A protein surface made mostly of β-strands poses an awkward chemical problem: nonpolar side chains, charges and backbone groups lie close together, and a binder has to cover the first without leaving the others short of partners. The site considered here, on the secreted protein NIS1 from the fungal order Diaporthales, has this mixed character.

Target sequence: MRASSVLTASASLFSLAHARIFGVGVPSTIKPGDTFDLIIEAQNYIQPVTDVAIAVGYSLGGAPAADGLGIFLTAFDLVDESNVPVNYNKSVTLPATAHTGAATFTASLTTLYGARYEPTLVPFSISFTIGNETSTAYVYDGL

The binder is a nanobody (VHH) with this starting sequence: QVQLQESGGGLVQAGGSLRLSCAASGNTLSDYAVGWYRQAPGKEREFVAAIYSNGITDYADSVKGRFTISRDNAKNTVYLQMNSLKPEDTAVYYCASGARRYWGQGTQVTVSS

The two are predicted to dock like this:
């Protein structure tokens, strides 16, 4: 007699769980040419959310124009990660040609909220440093 | 470092109004998302309202139509206007930023019937 691992039969109950992206994080310092983890923070939410995509970029100095990402880095399809209340990572590479100094990491999350699937652009903006080594310490924006 | 300071809490009768303030030092709030949270006795802290850097706002269903979040960039301050208050709104209200890495000390709101 063996206890079944069908505790995951309740996974269909967990598939009814809802989650929303509340924040993003990057290393406080990133070396040009390095690949780093973009941390995406997701937590329980009472309504369903469809996270469609996140596009990320950076600018030297302060934040770019209000609707801009600065220098484009990459984008990710997020549909398959939606509504899971577990933080996850996406790999991003800072170009080897990036100039050192104070910088701003930008993200634009395209998400559909609630039963009406209302498309919303959620911005994130994080001051960081382009420097000689990629840090283990992280900085965040979000709720 | 980022420091957040709430003010404006107090005792108010049901149906009344209060305006909470969250003043920041050490960052420019208009560049970041800012959230209001609340915690009633014996309950977990819950989301109330948010304002993003682009001015988009979001609200918990329980406060939609009664609460309004806004920002004054010149004062580096975020406000929560609370109208039509109910006893169920009684809680300590906190502002937060940095994906909840920075919190104020909280301000008590008590709504009497």
């Amino acid at each position: 007699m063996r206890a079944s691992s069908v505790l995951t039969a309740s996974a269909s109950l967990f598939s009814l769980a809802h989650a929303r992206i509340f924040g993003v994080g990057v290393p406080s310092t990133i070396k040009p040419g390095d690949t780093f983890d973009l941390i995406i923070e997701a937590q329980n939410y009472i309504q369903p959310v469809t996270d469609v995509a996140i596009a990320v970029g950076y600018s030297l100095g302060g934040a770019p124009a209000a609707d801009g990402l600065g220098i484009f880095l990459t984008a990710f399809d997020l549909v398959d990660e939606s509504n899971v209340p577990v933080n996850y990572n996406k790999s991003v590479t800072l170009p080897a040609t990036a100039h050192t100094g104070a910088a701003t990491f930008t993200a634009s999350l395209t998400t559909l909220y609630g039963a009406r699937y209302e498309p919303t652009l959620v911005p994130f903006s994080i001051s960081f440093t382009i420097g000689n080594e990629t840090s283990t310490a992280y900085v965040y924006d979000g709720l | 470092q980022v420091q957040l300071q709430e003010s404006g809490g107090g005792l108010v009768q049901a149906g009344g109004s209060l305006r909470l303030s969250c003043a920041a030092s050490g960052n420019t709030l208009s560049d970041y998302a800012v959230g209001w949270y609340r915690q009633a006795p014996g309950k977990e802290r819950e989301f109330v309202a948010a304002i993003y850097s682009n001015g988009i706002t979001d609200y918990a269903d329980s406060v939609k139509g009664r609460f309004t979040i806004s920002r004054d960039n010149a004062k580096n301050t975020v406000y929560l206007q609370m109208n039509s208050l109910k006893p169920e709104d009684t809680a300590v209200y906190y502002c937060a930023s940095g994906a909840r890495r920075y919190w104020g000390q909280g301000t008590q709101v008590t709504v009497s019937s």

The structures are predictions, and every effect on binding is judged from a computed interface, with nothing measured. Residues are numbered sequentially along each chain, without an antibody numbering scheme.

All three binding loops of the nanobody reach the target at the start. CDR1 lies against target Ser125, Ser127 and the chain's last residues, Asp141 to Leu143. CDR2 meets target Arg20, Leu121 to Pro123, and Leu143, while CDR3 meets Glu41, Gln43, Tyr140, Gly142 and Leu143. Each step edits the best binder so far, called the baseline.

## Step 1: Gly35→Phe and Ser53→Gly

Together, Gly35→Phe in CDR1 and Ser53→Gly in CDR2 are predicted to destabilize the complex greatly. In the baseline, Gly35 only grazes target Leu143, and Ser53 grazes target Pro123. The variant cannot be placed reliably, so its contacts are unknown. A phenyl ring may crowd the target's chain end, or the new glycine may loosen CDR2. Neither edit is kept.

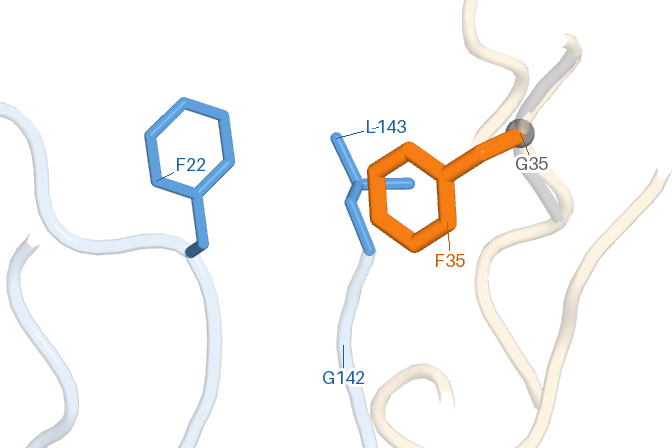
Gly35→Phe laid onto the baseline pose, with the old side chain gray, the new one orange, and target Phe22, Gly142 and Leu143 blue. The close-ups each come from a single predicted structure, whose polar contacts are dashed; the text counts only contacts that most of the models share.

## Step 2: Gly98→Leu

Gly98→Leu, in CDR3, is predicted to destabilize the complex severely. The glycine sits at the edge of contact with target Tyr140, Asp141 and Gly142, and with leucine no dependable arrangement emerges. Glycine allows backbone shapes that other residues resist, and the loop may rely on one. The baseline stands.

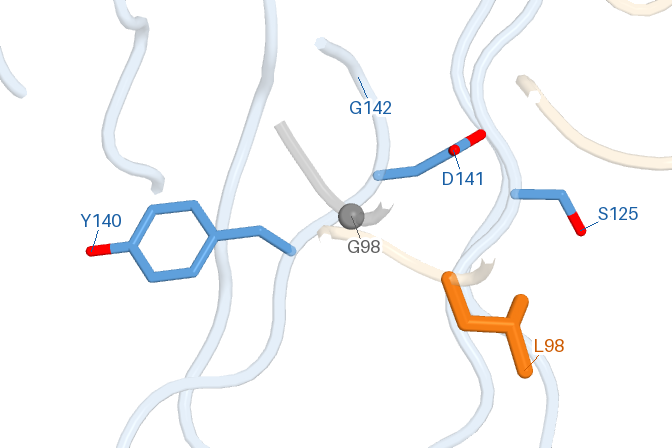
Gly98→Leu beside target Ser125, Tyr140, Asp141 and Gly142.

## Step 3: Ala33→Leu

For Ala33→Leu in CDR1, the prediction is a large destabilization. Ala33 hydrogen-bonds through its backbone to target Asp141 and rests against Gly142 and Leu143. Leucine could make the same backbone bond in principle, but its longer side chain probably prevents so close an approach. The variant's position is too uncertain to confirm this, and alanine stays.

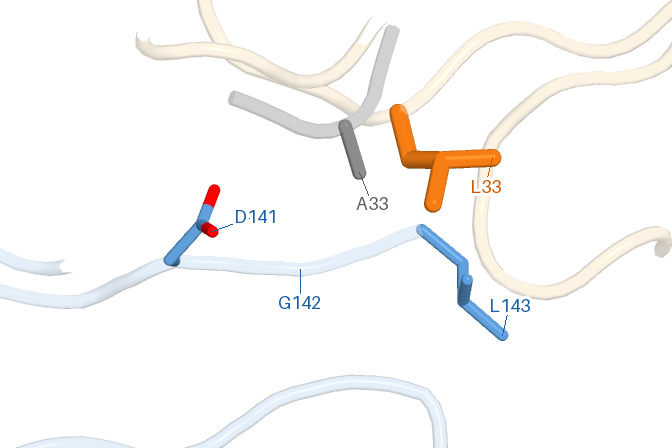
Ala33→Leu with target Asp141, Gly142 and Leu143.

## Step 4: Gly35→Tyr and Tyr52→Leu

Pairing Gly35→Tyr with Tyr52→Leu is predicted to destabilize the complex strongly, so both are dropped. Tyr52 in CDR2 hydrogen-bonds to target Arg20 and covers Val122, Pro123 and Leu143, and leucine offers neither its hydroxyl nor its flat face. Position 35, near target Leu143, again receives a ring. With no trustworthy model of the variant, either edit could be responsible.

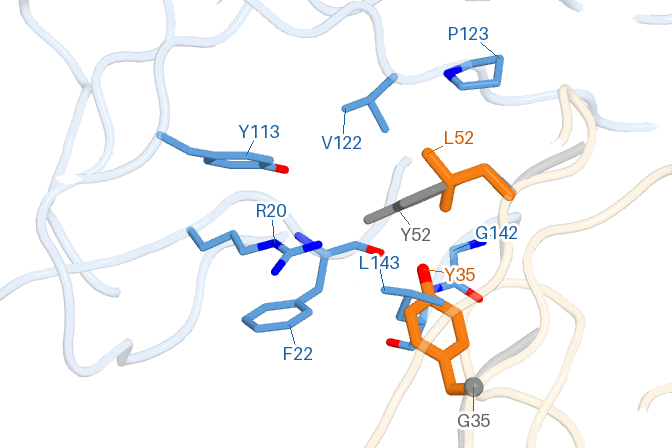
Tyr52→Leu and Gly35→Tyr laid onto the baseline pose, near target Arg20, Phe22, Val122, Pro123 and Leu143.

## Step 5: Arg101→Met

A much less stable complex is predicted for Arg101→Met in CDR3. Arginine forms a salt bridge with target Glu41 and leans against Tyr140. Methionine keeps a long, flexible side chain but has no charge. The variant finds no clear placement, and the lost charge pairing is the likeliest reason. Arg101 is retained.

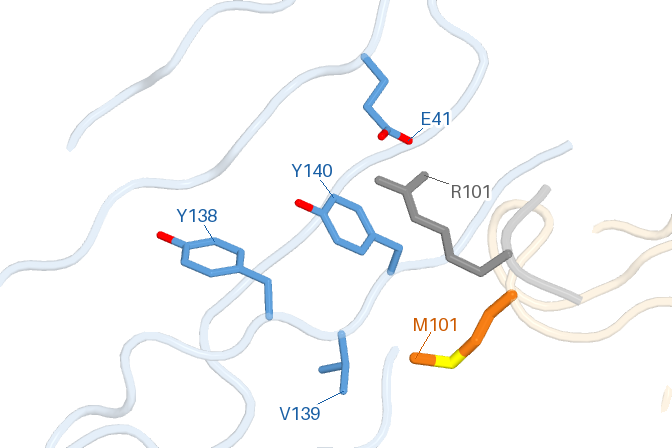
Arg101→Met with target Glu41, Tyr138, Val139 and Tyr140.

## Step 6: Tyr32→Gln

Tyr32→Gln, in CDR1, is predicted to stabilize the complex. The tyrosine lies against target Ser125 and Asp141 and hydrogen-bonds to Ser127, whereas glutamine keeps only the contact with Asp141. A flexible amide is a reasonable match for this polar patch, but the contacts do not explain the gain. Gln32 enters the baseline.

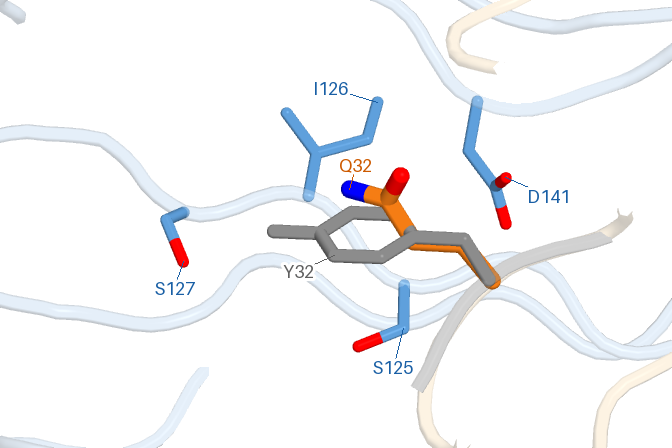
Tyr32→Gln beside target Ser125, Ile126, Ser127 and Asp141.

## Step 7: Gly98→Phe

Gly98→Phe is predicted to destabilize the complex. Despite its size, the ring only brushes target Tyr140 and Gly142, and glycine's faint contact with Asp141 disappears. Nearby, binder Ala99 gains contact with target Tyr140 and binder Arg101 hydrogen-bonds to it, without a net benefit. Since the smaller leucine also fares poorly, loop shape may matter more here than volume alone. Glycine remains.

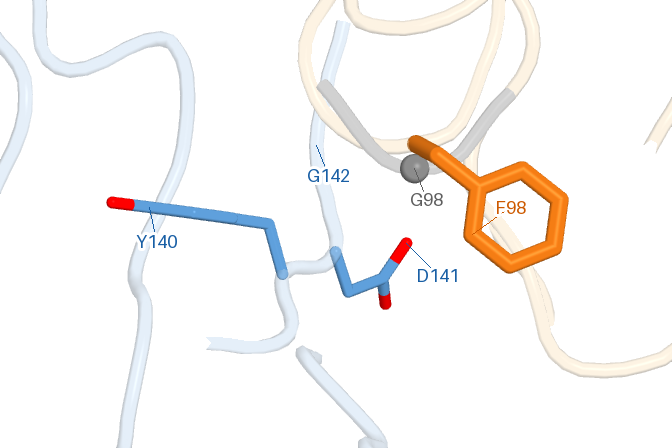
Gly98→Phe with target Tyr140, Asp141 and Gly142.

## Step 8: Ala33→Gly and Gly98→Arg

Made together, Ala33→Gly and Gly98→Arg are predicted to destabilize the complex by a wide margin. Gly33 keeps the backbone bond to target Asp141 but loses alanine's fit against Gly142 and Leu143, and binder Gln32 loses its contact with Asp141.

Arg98 hydrogen-bonds to the backbone of target Tyr140, and its own backbone pairs with that of Gly142. Binder Arg100 also reaches target Phe22, and Arg101 bonds to target Tyr140. New hydrogen bonds replace bonds to water, so they may repay little of the lost packing or any loop strain. The baseline is unchanged.

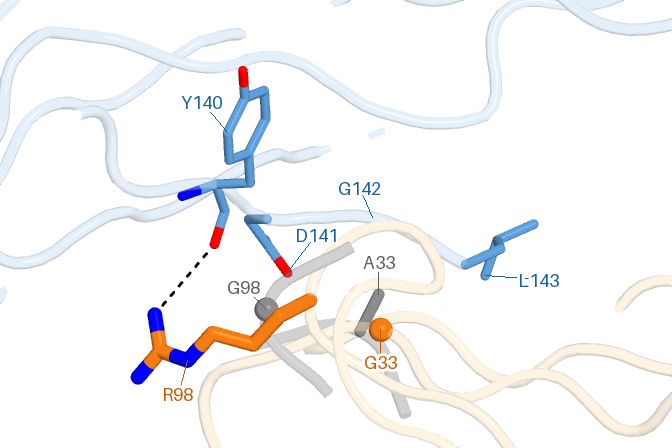
Ala33→Gly and Gly98→Arg along target Tyr140 to Leu143.

## Step 9: Ala50→Val and Asn54→Ser

The CDR2 edits Ala50→Val and Asn54→Ser bring a large predicted destabilization. Ala50 sits against target Leu143, while Asn54 hydrogen-bonds to the backbone of target Leu121 and touches Pro123. Branched valine may be too wide, or serine too short, but the variant's uncertain placement cannot distinguish these ideas. Both edits are discarded.

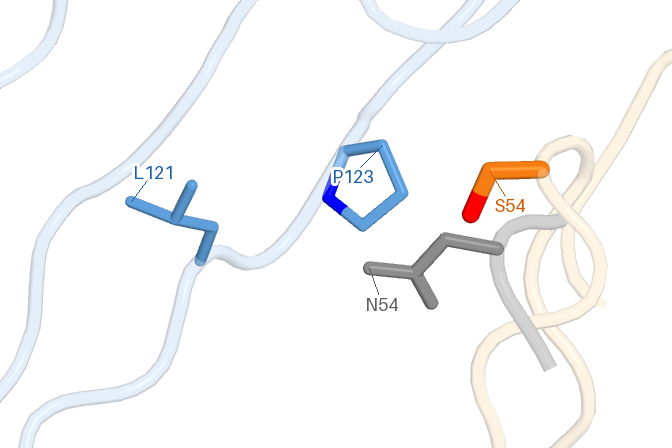
Asn54→Ser with target Leu121 and Pro123.

## Step 10: Val34→Tyr and Ala99→Gln

Val34→Tyr in CDR1, combined with Ala99→Gln in CDR3, is predicted to destabilize the complex heavily. Val34 hardly reaches target Leu143, but Ala99 nestles against target Gly142, with a hydrogen bond joining their backbones. Glutamine could disturb that close pairing, or tyrosine could distort CDR1. No reliable arrangement is found, and the baseline holds.

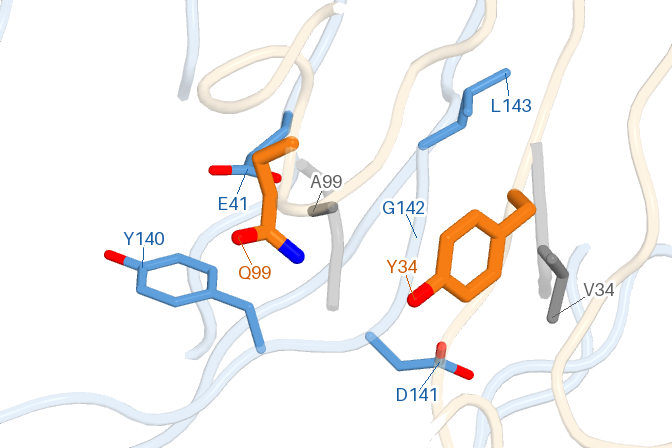
Ala99→Gln and Val34→Tyr with target Glu41 and Tyr140 to Leu143.

## Step 11: Asn54→Asp

Asn54→Asp is predicted to destabilize the complex sharply, leaving the binder without a well-defined position. Aspartate has nearly the shape of asparagine, but it is charged and cannot donate a side-chain hydrogen bond. A carboxylate is plausibly unwelcome beside the backbone of target Leu121 and the nonpolar ring of Pro123. Asparagine is kept.

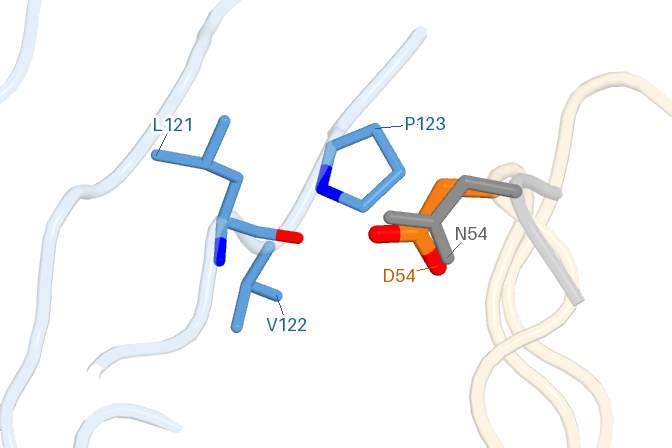
Asn54→Asp laid onto the baseline pose, beside target Leu121, Val122 and Pro123.

## Step 12: Asp31→Leu and Asp58→Glu

Together, Asp31→Leu in CDR1 and Asp58→Glu in CDR2 are predicted to stabilize the complex. Asp31 only skims target Ala63, Ser125 and Asp141, whereas leucine settles against Ala63. This adds nonpolar contact and may also relieve repulsion from Asp141. Glu58 preserves the salt bridge to target Arg20 with a longer reach. The gain belongs to the pair, and both edits are carried forward.

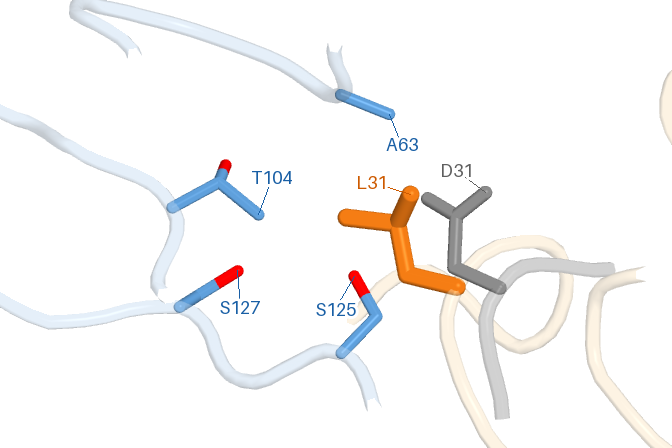
Asp31→Leu with target Ala63, Thr104, Ser125 and Ser127.

## Step 13: Asn54→Pro

With Asn54→Pro, the complex is predicted to lose stability. In the current baseline Asn54 no longer bonds to target Leu121 and simply rests on Pro123, as the new proline does too. The contacts therefore leave the loss unexplained, though proline's rigid backbone may suit the loop poorly. The edit is not adopted.

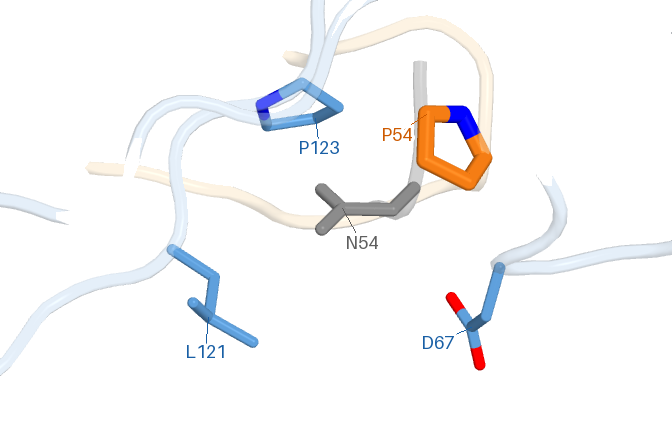
Asn54→Pro with target Asp67, Leu121 and Pro123.

## Step 14: Tyr52→Gln and Ile56→Phe

Tyr52→Gln and Ile56→Phe, both in CDR2, are predicted to leave stability about the same. Glutamine gives up the hydrogen bond to target Arg20 and keeps only glancing contact with it and with Val122, Pro123 and Leu143. Ile56 grazes target Leu121, while Phe56 makes no lasting contact. Why this thinner interface costs so little is unclear. The baseline does not change.

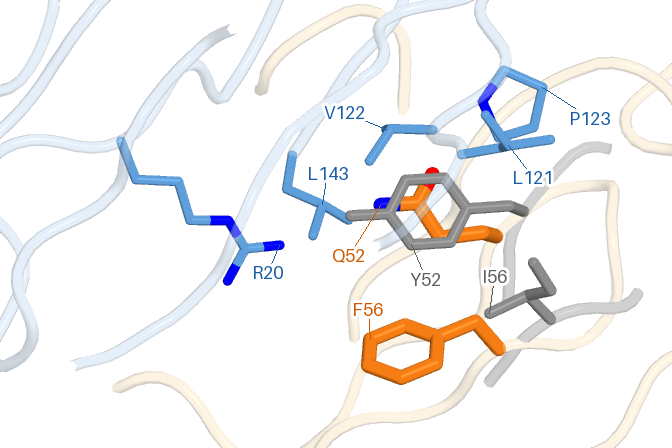
Tyr52→Gln and Ile56→Phe with target Arg20, Leu121 to Pro123, and Leu143.

## Step 15: Leu31→Thr and Ala33→Leu

The CDR1 pair Leu31→Thr and Ala33→Leu is predicted to destabilize the complex greatly. In the baseline, Leu31 touches target Ala63, and Ala33 bonds to target Asp141 and lies against Gly142. The variant cannot be positioned with confidence. Step 3 suggests that Leu33 alone could account for this, so the effect of threonine is unknown. Neither edit is kept.

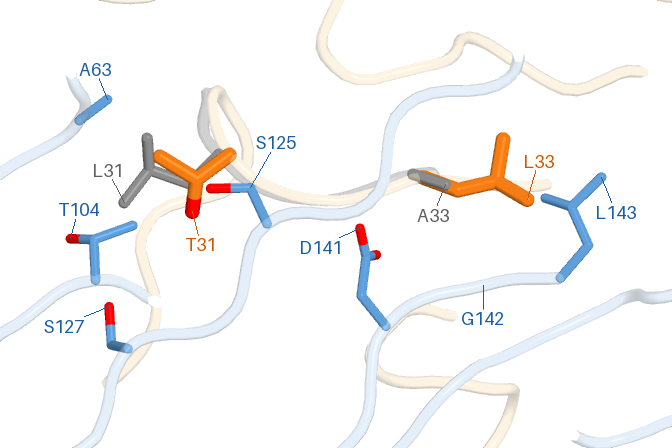
Ala33→Leu and Leu31→Thr laid onto the baseline pose, near target Ala63, Ser125 and Asp141 to Leu143.

## Step 16: Gln32→Tyr and Tyr52→Trp

Combining Gln32→Tyr with Tyr52→Trp is predicted to stabilize the complex. Gln32 at this stage touches target Asp141 and hydrogen-bonds to the backbone of Ser125. Tyrosine keeps the Asp141 contact, adds Ile126 and bonds to the backbone of Ser127 instead. Trp52 gives up target Arg20 and Pro123 but spreads its larger ring over nonpolar Val122, Phe124 and Leu143. Elsewhere, binder Leu31 gains contact with target Ser125, and binder Arg100 loses its bond to the backbone of target Leu143.

Both edits are kept, which reverses step 6. Tyrosine may fit better beside Leu31, or tryptophan may supply the gain, since neither edit is tested alone on this baseline.

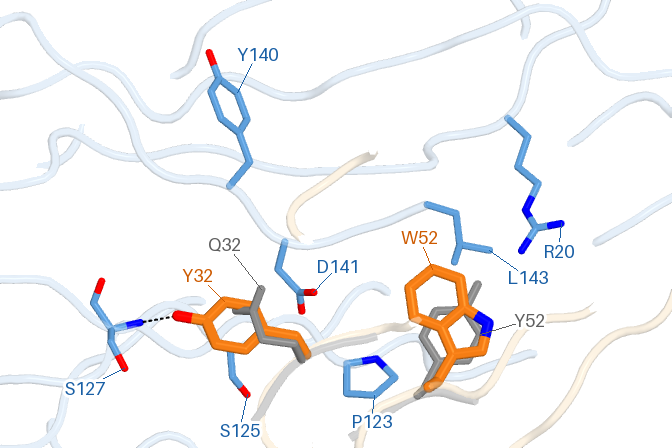
Tyr52→Trp and Gln32→Tyr with target Arg20, Pro123, Ser125, Ser127, Asp141 and Leu143.

## What the target asks of a binder

The best design overall comes from step 16: QVQLQESGGGLVQAGGSLRLSCAASGNTLSLYAVGWYRQAPGKEREFVAAIWSNGITEYADSVKGRFTISRDNAKNTVYLQMNSLKPEDTAVYYCASGARRYWGQGTQVTVSS

It differs from the start by Asp31→Leu, Tyr52→Trp and Asp58→Glu. Its interface is modelled with confidence, and the complex is predicted to be far more stable than the starting one.

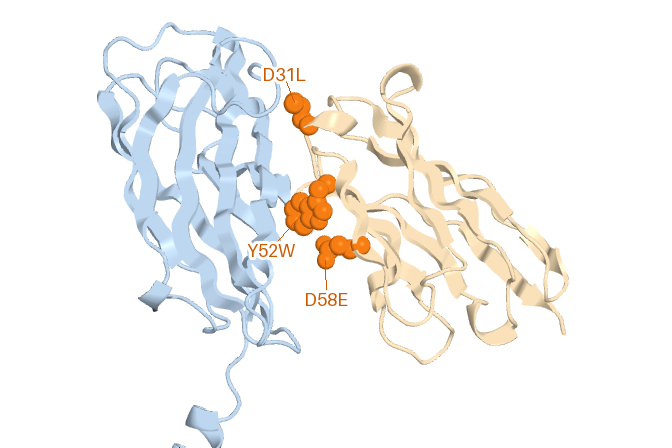
The whole final complex, with the target pale blue, the binder pale orange and the side chains that differ from the start as orange spheres.

The predictions favor small binder residues around the target's chain end, Asp141 to Leu143. Ala33 and Ala99 make backbone hydrogen bonds there, Ala50 meets Leu143, and Gly35 and Gly98 lie close by. Every variant that enlarges one of these is predicted to be less stable, although only positions 33 and 98 are tested alone.

Around this core, the favored design pairs binder Glu58 with target Arg20, Arg101 with target Glu41, and Arg100 with target Gln43. It also places Leu31 against target Ala63, Tyr32 against target Ile126 and Asp141, and Trp52 over the nonpolar patch. Positions 32 and 52 appear more forgiving, since each accepts glutamine in some setting.

The predictions argue against adding bulk beside the target's chain end, removing the positive charge at binder position 101, and replacing the neutral amide of Asn54 with aspartate or proline.